Engineer: How does a small binder cover a greasy stretch of helices when charged side chains border it? That is the problem at this site on a DUF1311 domain-containing protein from Verrucomicrobiaceae.

The target's sequence is MKLPSMLFLLAFAPLTVHAQSNAEMKEEAGSILDKSDQAMNKAYQQLLSILNDEGKKRLRETQRAWLAYRDAQAGFDSHHMAGGTGEGLERLGSLNMLTGERTKRLQEDYKRFKEFQ

The starting minibinder is DDDDVEDDLELLAKLEKLIAALEEALEEAKKNGDGKETFRIERIMYWFIVFYIFVAEDLDDAQ

Predicted complex (target, then binder):
Amino acid sequence: MKLPSMLFLLAFAPLTVHAQSNAEMKEEAGSILDKSDQAMNKAYQQLLSILNDEGKKRLRETQRAWLAYRDAQAGFDSHHMAGGTGEGLERLGSLNMLTGERTKRLQEDYKRFKEFQ
Amino acid sequence: DDDDVEDDLELLAKLEKLIAALEEALEEAKKNGDGKETFRIERIMYWFIVFYIFVAEDLDDAQ
């Protein structure tokens, strides 16, 4: 059952009065990314908390490398929209998905490493 | 975890607002016959709809 899809369709039918500008949509998408970043940072800190010093060092290395990857991948995902209306929105959409995926990986790693305690 | 559920619910609400705005912009682009703008909006919507589903599945797994 894809309940969010049904809610999604119902929520869109009545919008007729105020279209958001591209700037307003970018602000909302940025706010969404802020929430995604917060979730990722929470998962990251939880994983750090159960690792020894060597594990912490290695995890910090992976996170730095991943952040560089995220920026590059989002740029690639959105490069067809460069210079056009909405160019930043596609990039922000890609960043959100990438950040969500990283959060799940950090949570999976937490579950795996917790078992070694 | 109450914080994780609350975070997902807040995220879904923000996404619903953004997707609603994109849908309105898409309908305007279609009415204007602006194929380039229609395509652009559809690409943007793809990312946010996929992320919406991702967050909704995360919320469902938490419950």

Analyst: The binder uses two helices. Helix 1 lays leucines along the target's Met25, Ala29 and Ile32, while helix 2 sets aromatic rings around target Gly93 and Met97. Binder acids pair with the target's Lys35, Lys42 and Lys104. Every structure and binding effect we discuss is a computed prediction, not a measurement.

Engineer: What does the first candidate, p.Asp3Glu in helix 1, do?

Analyst: Predicted binding is unchanged. Asp3 only grazes target Lys42, and the longer glutamate forms a salt bridge with it. An exposed ion pair competes with water, which may explain the lack of gain. The starting design remains the running best.

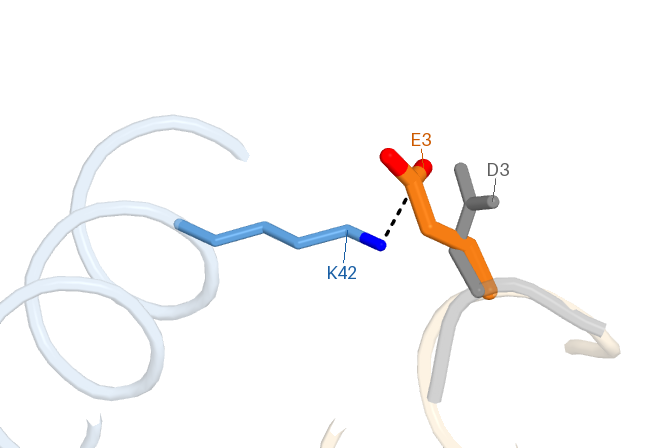
Binder p.Asp3Glu beside target Lys42, with the old side chain gray, the new one orange and target residues blue. Throughout, dashed lines are the polar contacts of just the one model drawn; a bond that most other predictions lack is treated as absent in the text.

Engineer: And p.Phe51Met, in helix 2?

Analyst: It underperforms badly in silico and is dropped. Phe51 lies against the target's Ile32, Asn96 and Met97. Methionine keeps the first two but loses Met97, and binder Phe54 loses target Lys104. A slender, flexible chain may support this central region poorly.

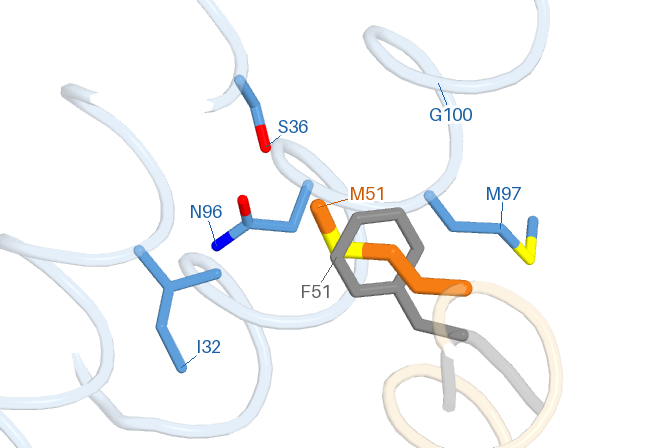
Binder p.Phe51Met among target Ile32, Asn96 and Met97.

Engineer: How about p.Asp4Glu, near the N-terminus?

Analyst: The score is about level, so Asp4 stays. Its salt bridge to target Lys42 gives way to a glancing contact with target Gln107, and binder Asp1 loses its Lys42 bridge too. These terminal pairs seem to contribute little.

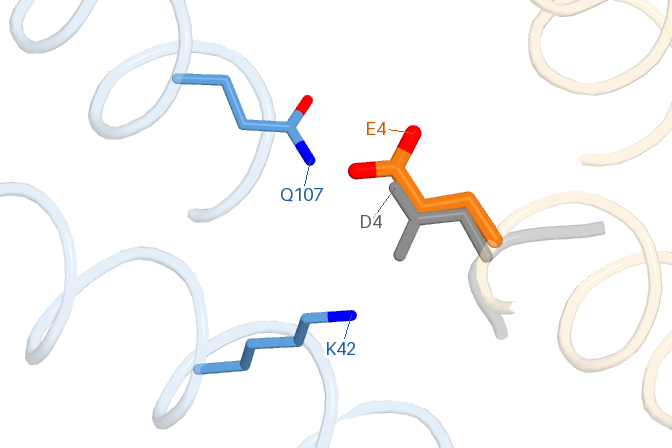
Binder p.Asp4Glu with target Lys42 and Gln107.

Engineer: What comes of p.Tyr52Val in helix 2?

Analyst: It is computed to be unfavorable and is set aside. Neither residue has a lasting target contact, so direct contacts don't explain it, although binder Asp1 and Arg43 lose some of theirs. Valine's low helix propensity or smaller bulk might unsettle the binder itself.

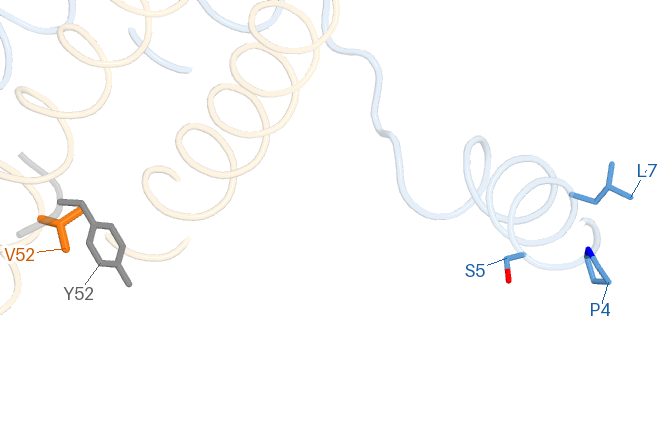
Binder p.Tyr52Val with target Pro4, Ser5 and Leu7.

Engineer: Back in helix 1, what about p.Leu15Asn?

Analyst: By the model, this candidate is far less likely to bind. Leu15 rests on target Ile32, which asparagine hardly reaches, and binder Phe48 shifts from target Leu92 toward Ile32. A polar amide probably suits this hydrocarbon surface poorly. Leucine stays.

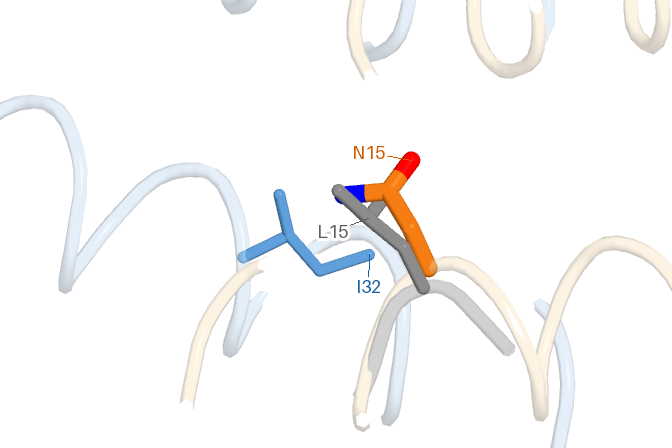
Binder p.Leu15Asn next to target Ile32.

Engineer: How does p.Phe51Leu fare?

Analyst: It outperforms the start in silico and becomes the running best. Of phenylalanine's target partners, Ile32, Asn96 and Met97, leucine retains only Asn96. Elsewhere, binder Phe48 gains Asn96 and binder Glu57 pairs with target Lys104, while Asp1 and Asp7 lose their salt bridges.

Position 51's own contacts don't explain why leucine helps where methionine hurts. Perhaps a compact, branched side chain lets helix 2 settle better than either a ring or a flexible chain does.

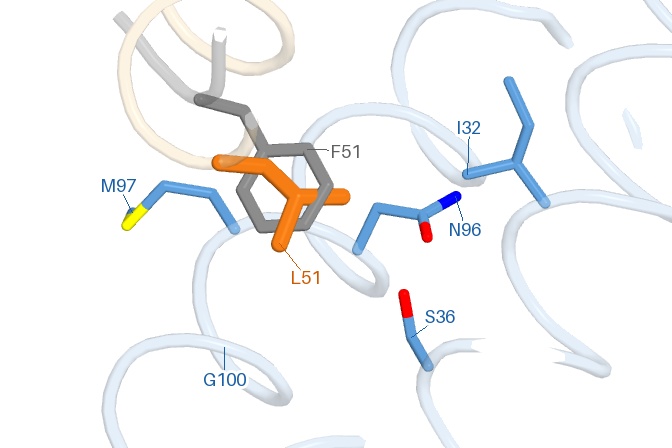
Binder p.Phe51Leu among target Ile32, Asn96 and Met97.

Engineer: With Leu51 in place, what does p.Phe39Ile do?

Analyst: It is neutral by the score and is not adopted. Neither side chain at this helix 2 position consistently meets the target, so the interface seems indifferent to the swap.

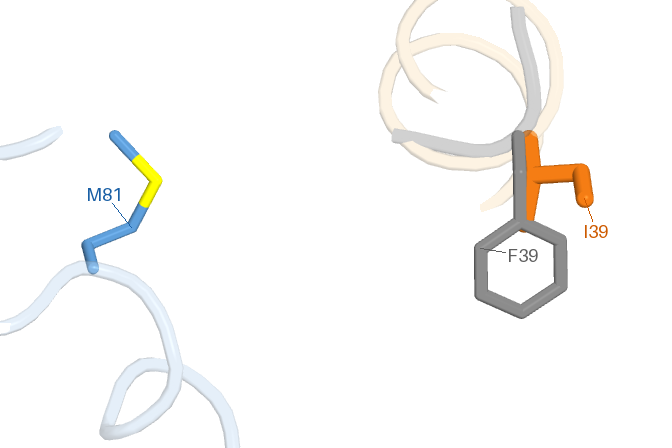
Binder p.Phe39Ile with target Met81.

Engineer: And p.Glu24Ala, in helix 1?

Analyst: Predicted binding holds steady, and the running best stands. Glu24 has no persistent partner in this design, and alanine merely brushes Val17 in a target loop. The charge appears dispensable.

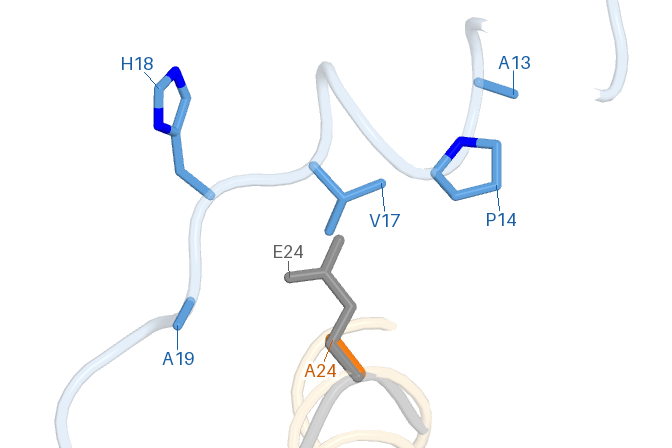
Binder p.Glu24Ala near target Val17, His18 and Ala19.

Engineer: What happens with p.Arg43Ile and p.Glu57Arg together, both in helix 2?

Analyst: The pair is inferior by the score, and neither is kept. Arg43 hydrogen-bonds to the backbone of target Asp77, whereas isoleucine cannot and leans on target Met81 instead. Arg57 gives up glutamate's salt bridge to target Lys104, leaving a positive charge where a negative one paired. Either loss could be responsible, and new salt bridges from helix 1 evidently don't compensate.

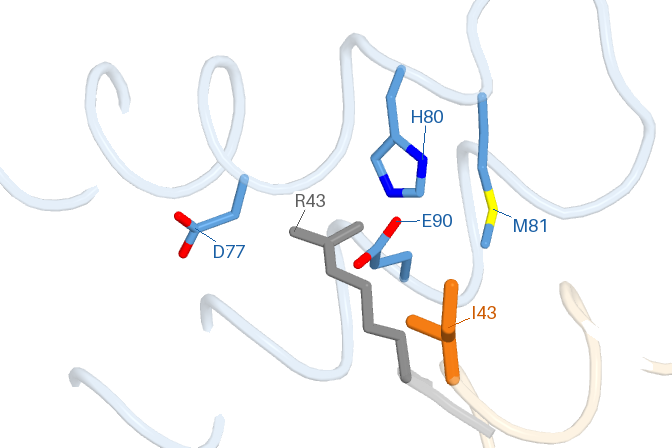
Binder p.Arg43Ile with target Asp77, Met81 and Glu90.

Engineer: What about p.Asp4Pro?

Analyst: In silico it is a tie, and Asp4 remains. Proline trades the salt bridge with target Lys42 for a faint touch. Together with the glutamate result, this suggests the bridge is optional. Proline is also often tolerated at the start of a helix.

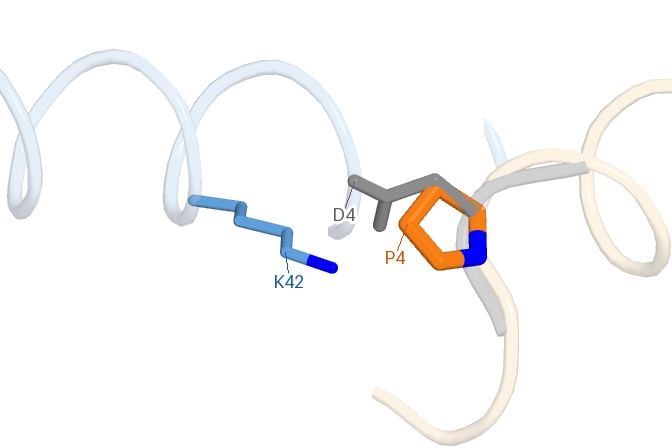
Binder p.Asp4Pro beside target Lys42.

Engineer: How do p.Lys14Gln and p.Trp47Tyr do, one in each helix?

Analyst: Predicted binding is improved, and both join the running best. Lys14 has a salt bridge to target Glu28, a hydrogen bond to Ser31 and contact with Ile32. Gln14 hydrogen-bonds to both Glu28 and Ser31, keeps Ile32 and adds target Lys35, where a neutral amide may be more welcome than another cation.

Tyr47 keeps tryptophan's contacts with the target's Gly93, Ser94 and Met97 but releases Asp77 and Glu90. The smaller ring may sit more easily on the flat patch that glycine offers. Neither substitution can be credited alone.

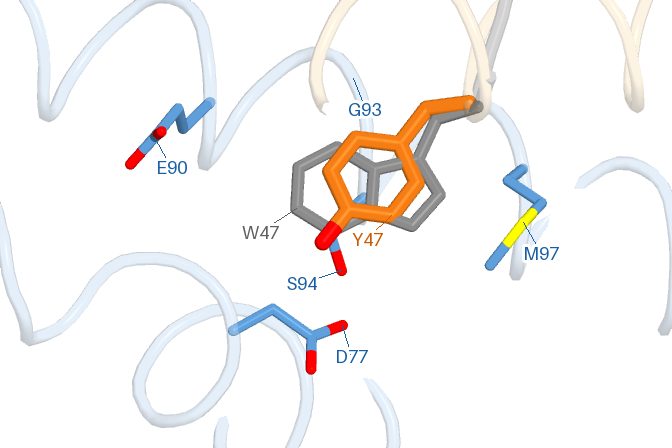
Binder p.Trp47Tyr with target Asp77, Glu90, Gly93, Ser94 and Met97.

Engineer: What follows from p.Gln14Ala with p.Ile44Thr?

Analyst: The model sees no real difference, so neither is carried forward. Ala14 loses both hydrogen bonds and target Lys35, retaining Ile32. Thr44, in helix 2, keeps target Leu89 but loses Glu90. Meanwhile, binder Arg43 and Tyr47 gain hydrogen bonds to the target backbone at His79 and Asp77, respectively. Those may offset the losses, or glutamine's bonds may matter little.

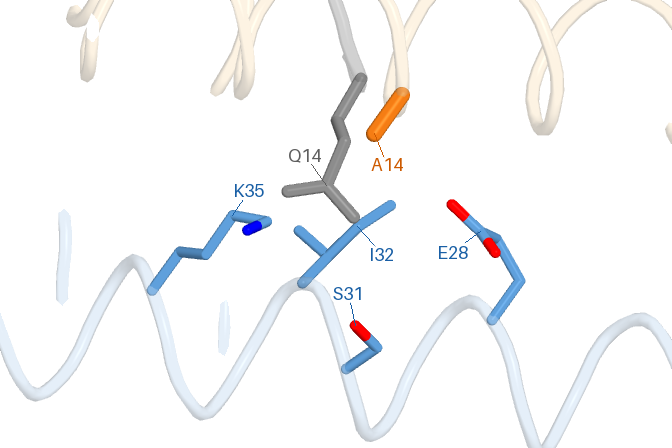
Binder p.Gln14Ala with target Glu28, Ser31, Ile32 and Lys35.

Engineer: And p.Leu11Asp, in helix 1?

Analyst: Predicted binding is sharply reduced, and leucine stays. Leu11 nestles against the target's Ile32 and Lys35. Aspartate loses Ile32 and scarcely meets Lys35, forming no salt bridge, while binder Gln14 also loses Lys35. A nearby lysine does not guarantee an ion pair, and this spot seems to need hydrocarbon.

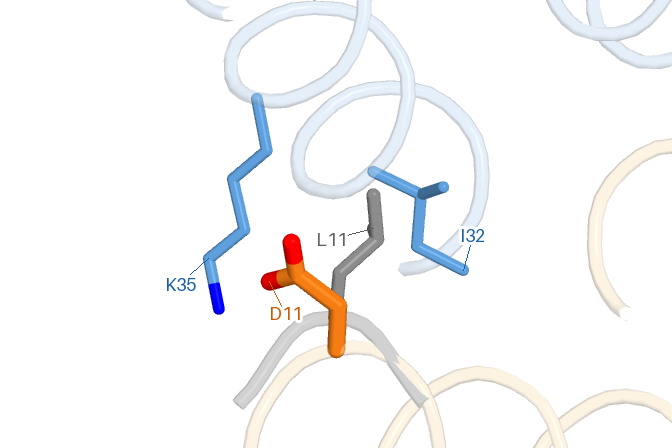
Binder p.Leu11Asp beside target Ile32 and Lys35.

Engineer: How does the candidate with p.Ala21Phe and p.Arg40Tyr compare?

Analyst: It underperforms the running best in silico and is discarded. In helix 1, Ala21 touches target Gln20 and Met25, but phenylalanine keeps only Met25. In helix 2, Arg40 reaches target Met81, Gly86 and Glu90, but tyrosine keeps only Met81. Rigid rings may fit these loop-side positions awkwardly, though the cost can't be assigned to either one.

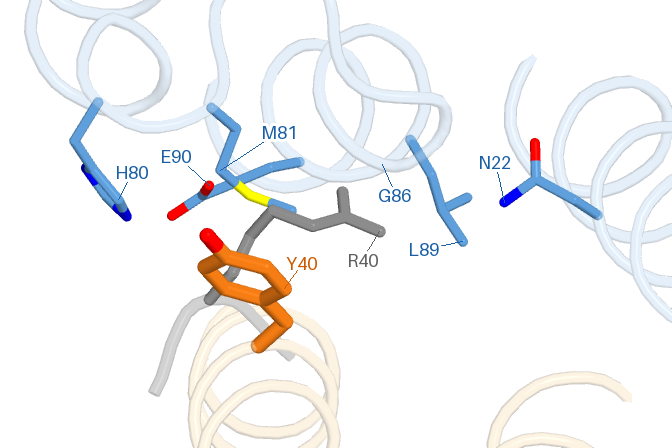
Binder p.Arg40Tyr with target Met81, Gly86 and Glu90.

Engineer: What about p.Asp7Phe, early in helix 1?

Analyst: This candidate is more likely to bind, by the model, and becomes the running best. Asp7 has no stable target contact at this stage, while phenylalanine lies against the target's Lys35 and Gln38. Both polar residues have methylene stems that a ring can cover, plausibly extending the nonpolar strip formed by binder Leu11 and Leu15.

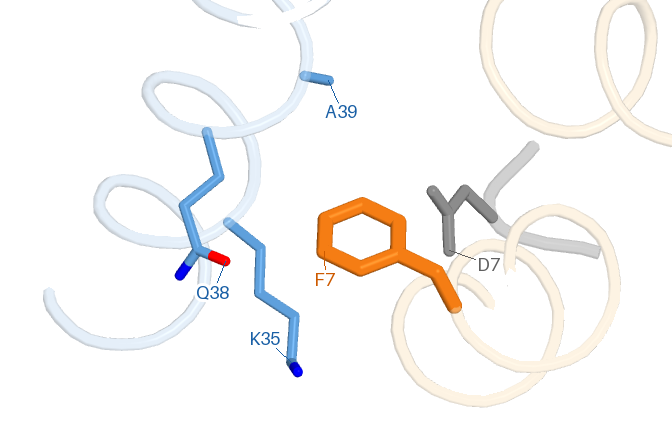
Binder p.Asp7Phe with target Lys35, Gln38 and Ala39.

Engineer: And p.Ala21Lys with p.Arg40Ser?

Analyst: The computed effect is negligible, and neither is retained. Lys21 keeps alanine's contacts with target Gln20 and Met25, adding a hydrogen bond to Gln20 and a salt bridge to Glu28. Ser40 touches target Met81, as arginine does, and hydrogen-bonds to Glu90. These extra polar bonds may only repay the cost of shedding water.

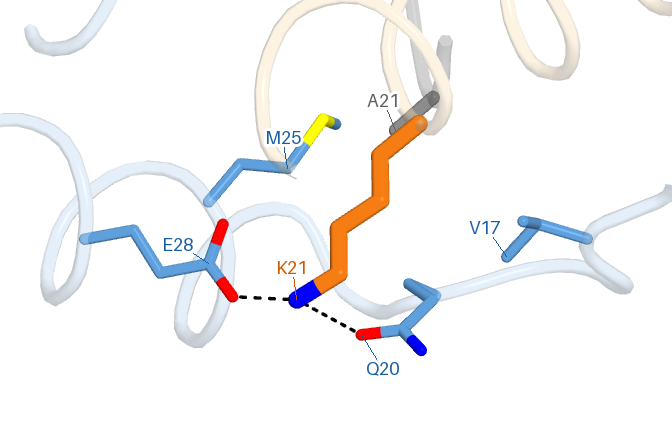
Binder p.Ala21Lys with target Gln20, Met25 and Glu28.

Engineer: Which design comes out best overall?

Analyst: The one carrying p.Phe51Leu, p.Lys14Gln, p.Trp47Tyr and p.Asp7Phe. It is far superior to the start by the score, and its interface is predicted with confidence.

Its sequence is DDDDVEFDLELLAQLEKLIAALEEALEEAKKNGDGKETFRIERIMYYFIVLYIFVAEDLDDAQ

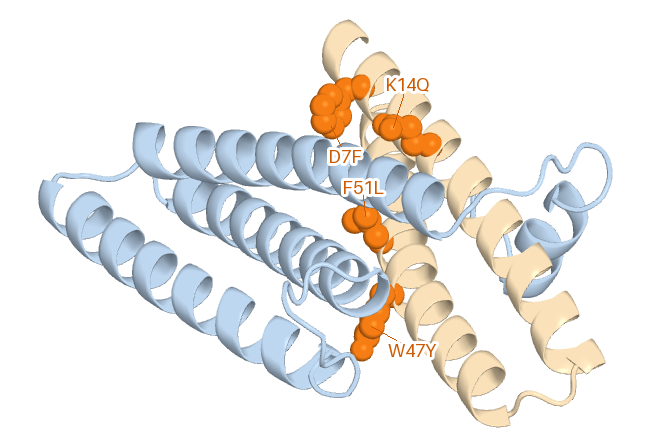
The whole final complex, with the target pale blue, the binder pale orange and the side chains that differ from the start as orange spheres.

Engineer: So what does this target want from a binder?

Analyst: The predictions favor a nonpolar strip on helix 1: Phe7 over the target's Lys35 and Gln38, Leu11 and Leu15 on Ile32, and Leu18 and Leu22 toward Met25. On helix 2, they favor leucine at 51 against target Asn96, with aromatic rings at 47, 48 and 54 along the target helix from Gly93 to Lys104. Tyr47 and Gln14 are supported only as a pair, and binder positions 18, 22, 48 and 54 rest on modelled contacts alone.

At the rim, the predictions support keeping binder Arg43 toward target Asp77 and Glu57 toward target Lys104, again judged together. Salt bridges at the binder's N-terminus make little computed difference. The substitutions to avoid, by the model, are short polar side chains at 11 or 15, methionine at 51, valine at 52, and aromatic rings placed at both 21 and 40.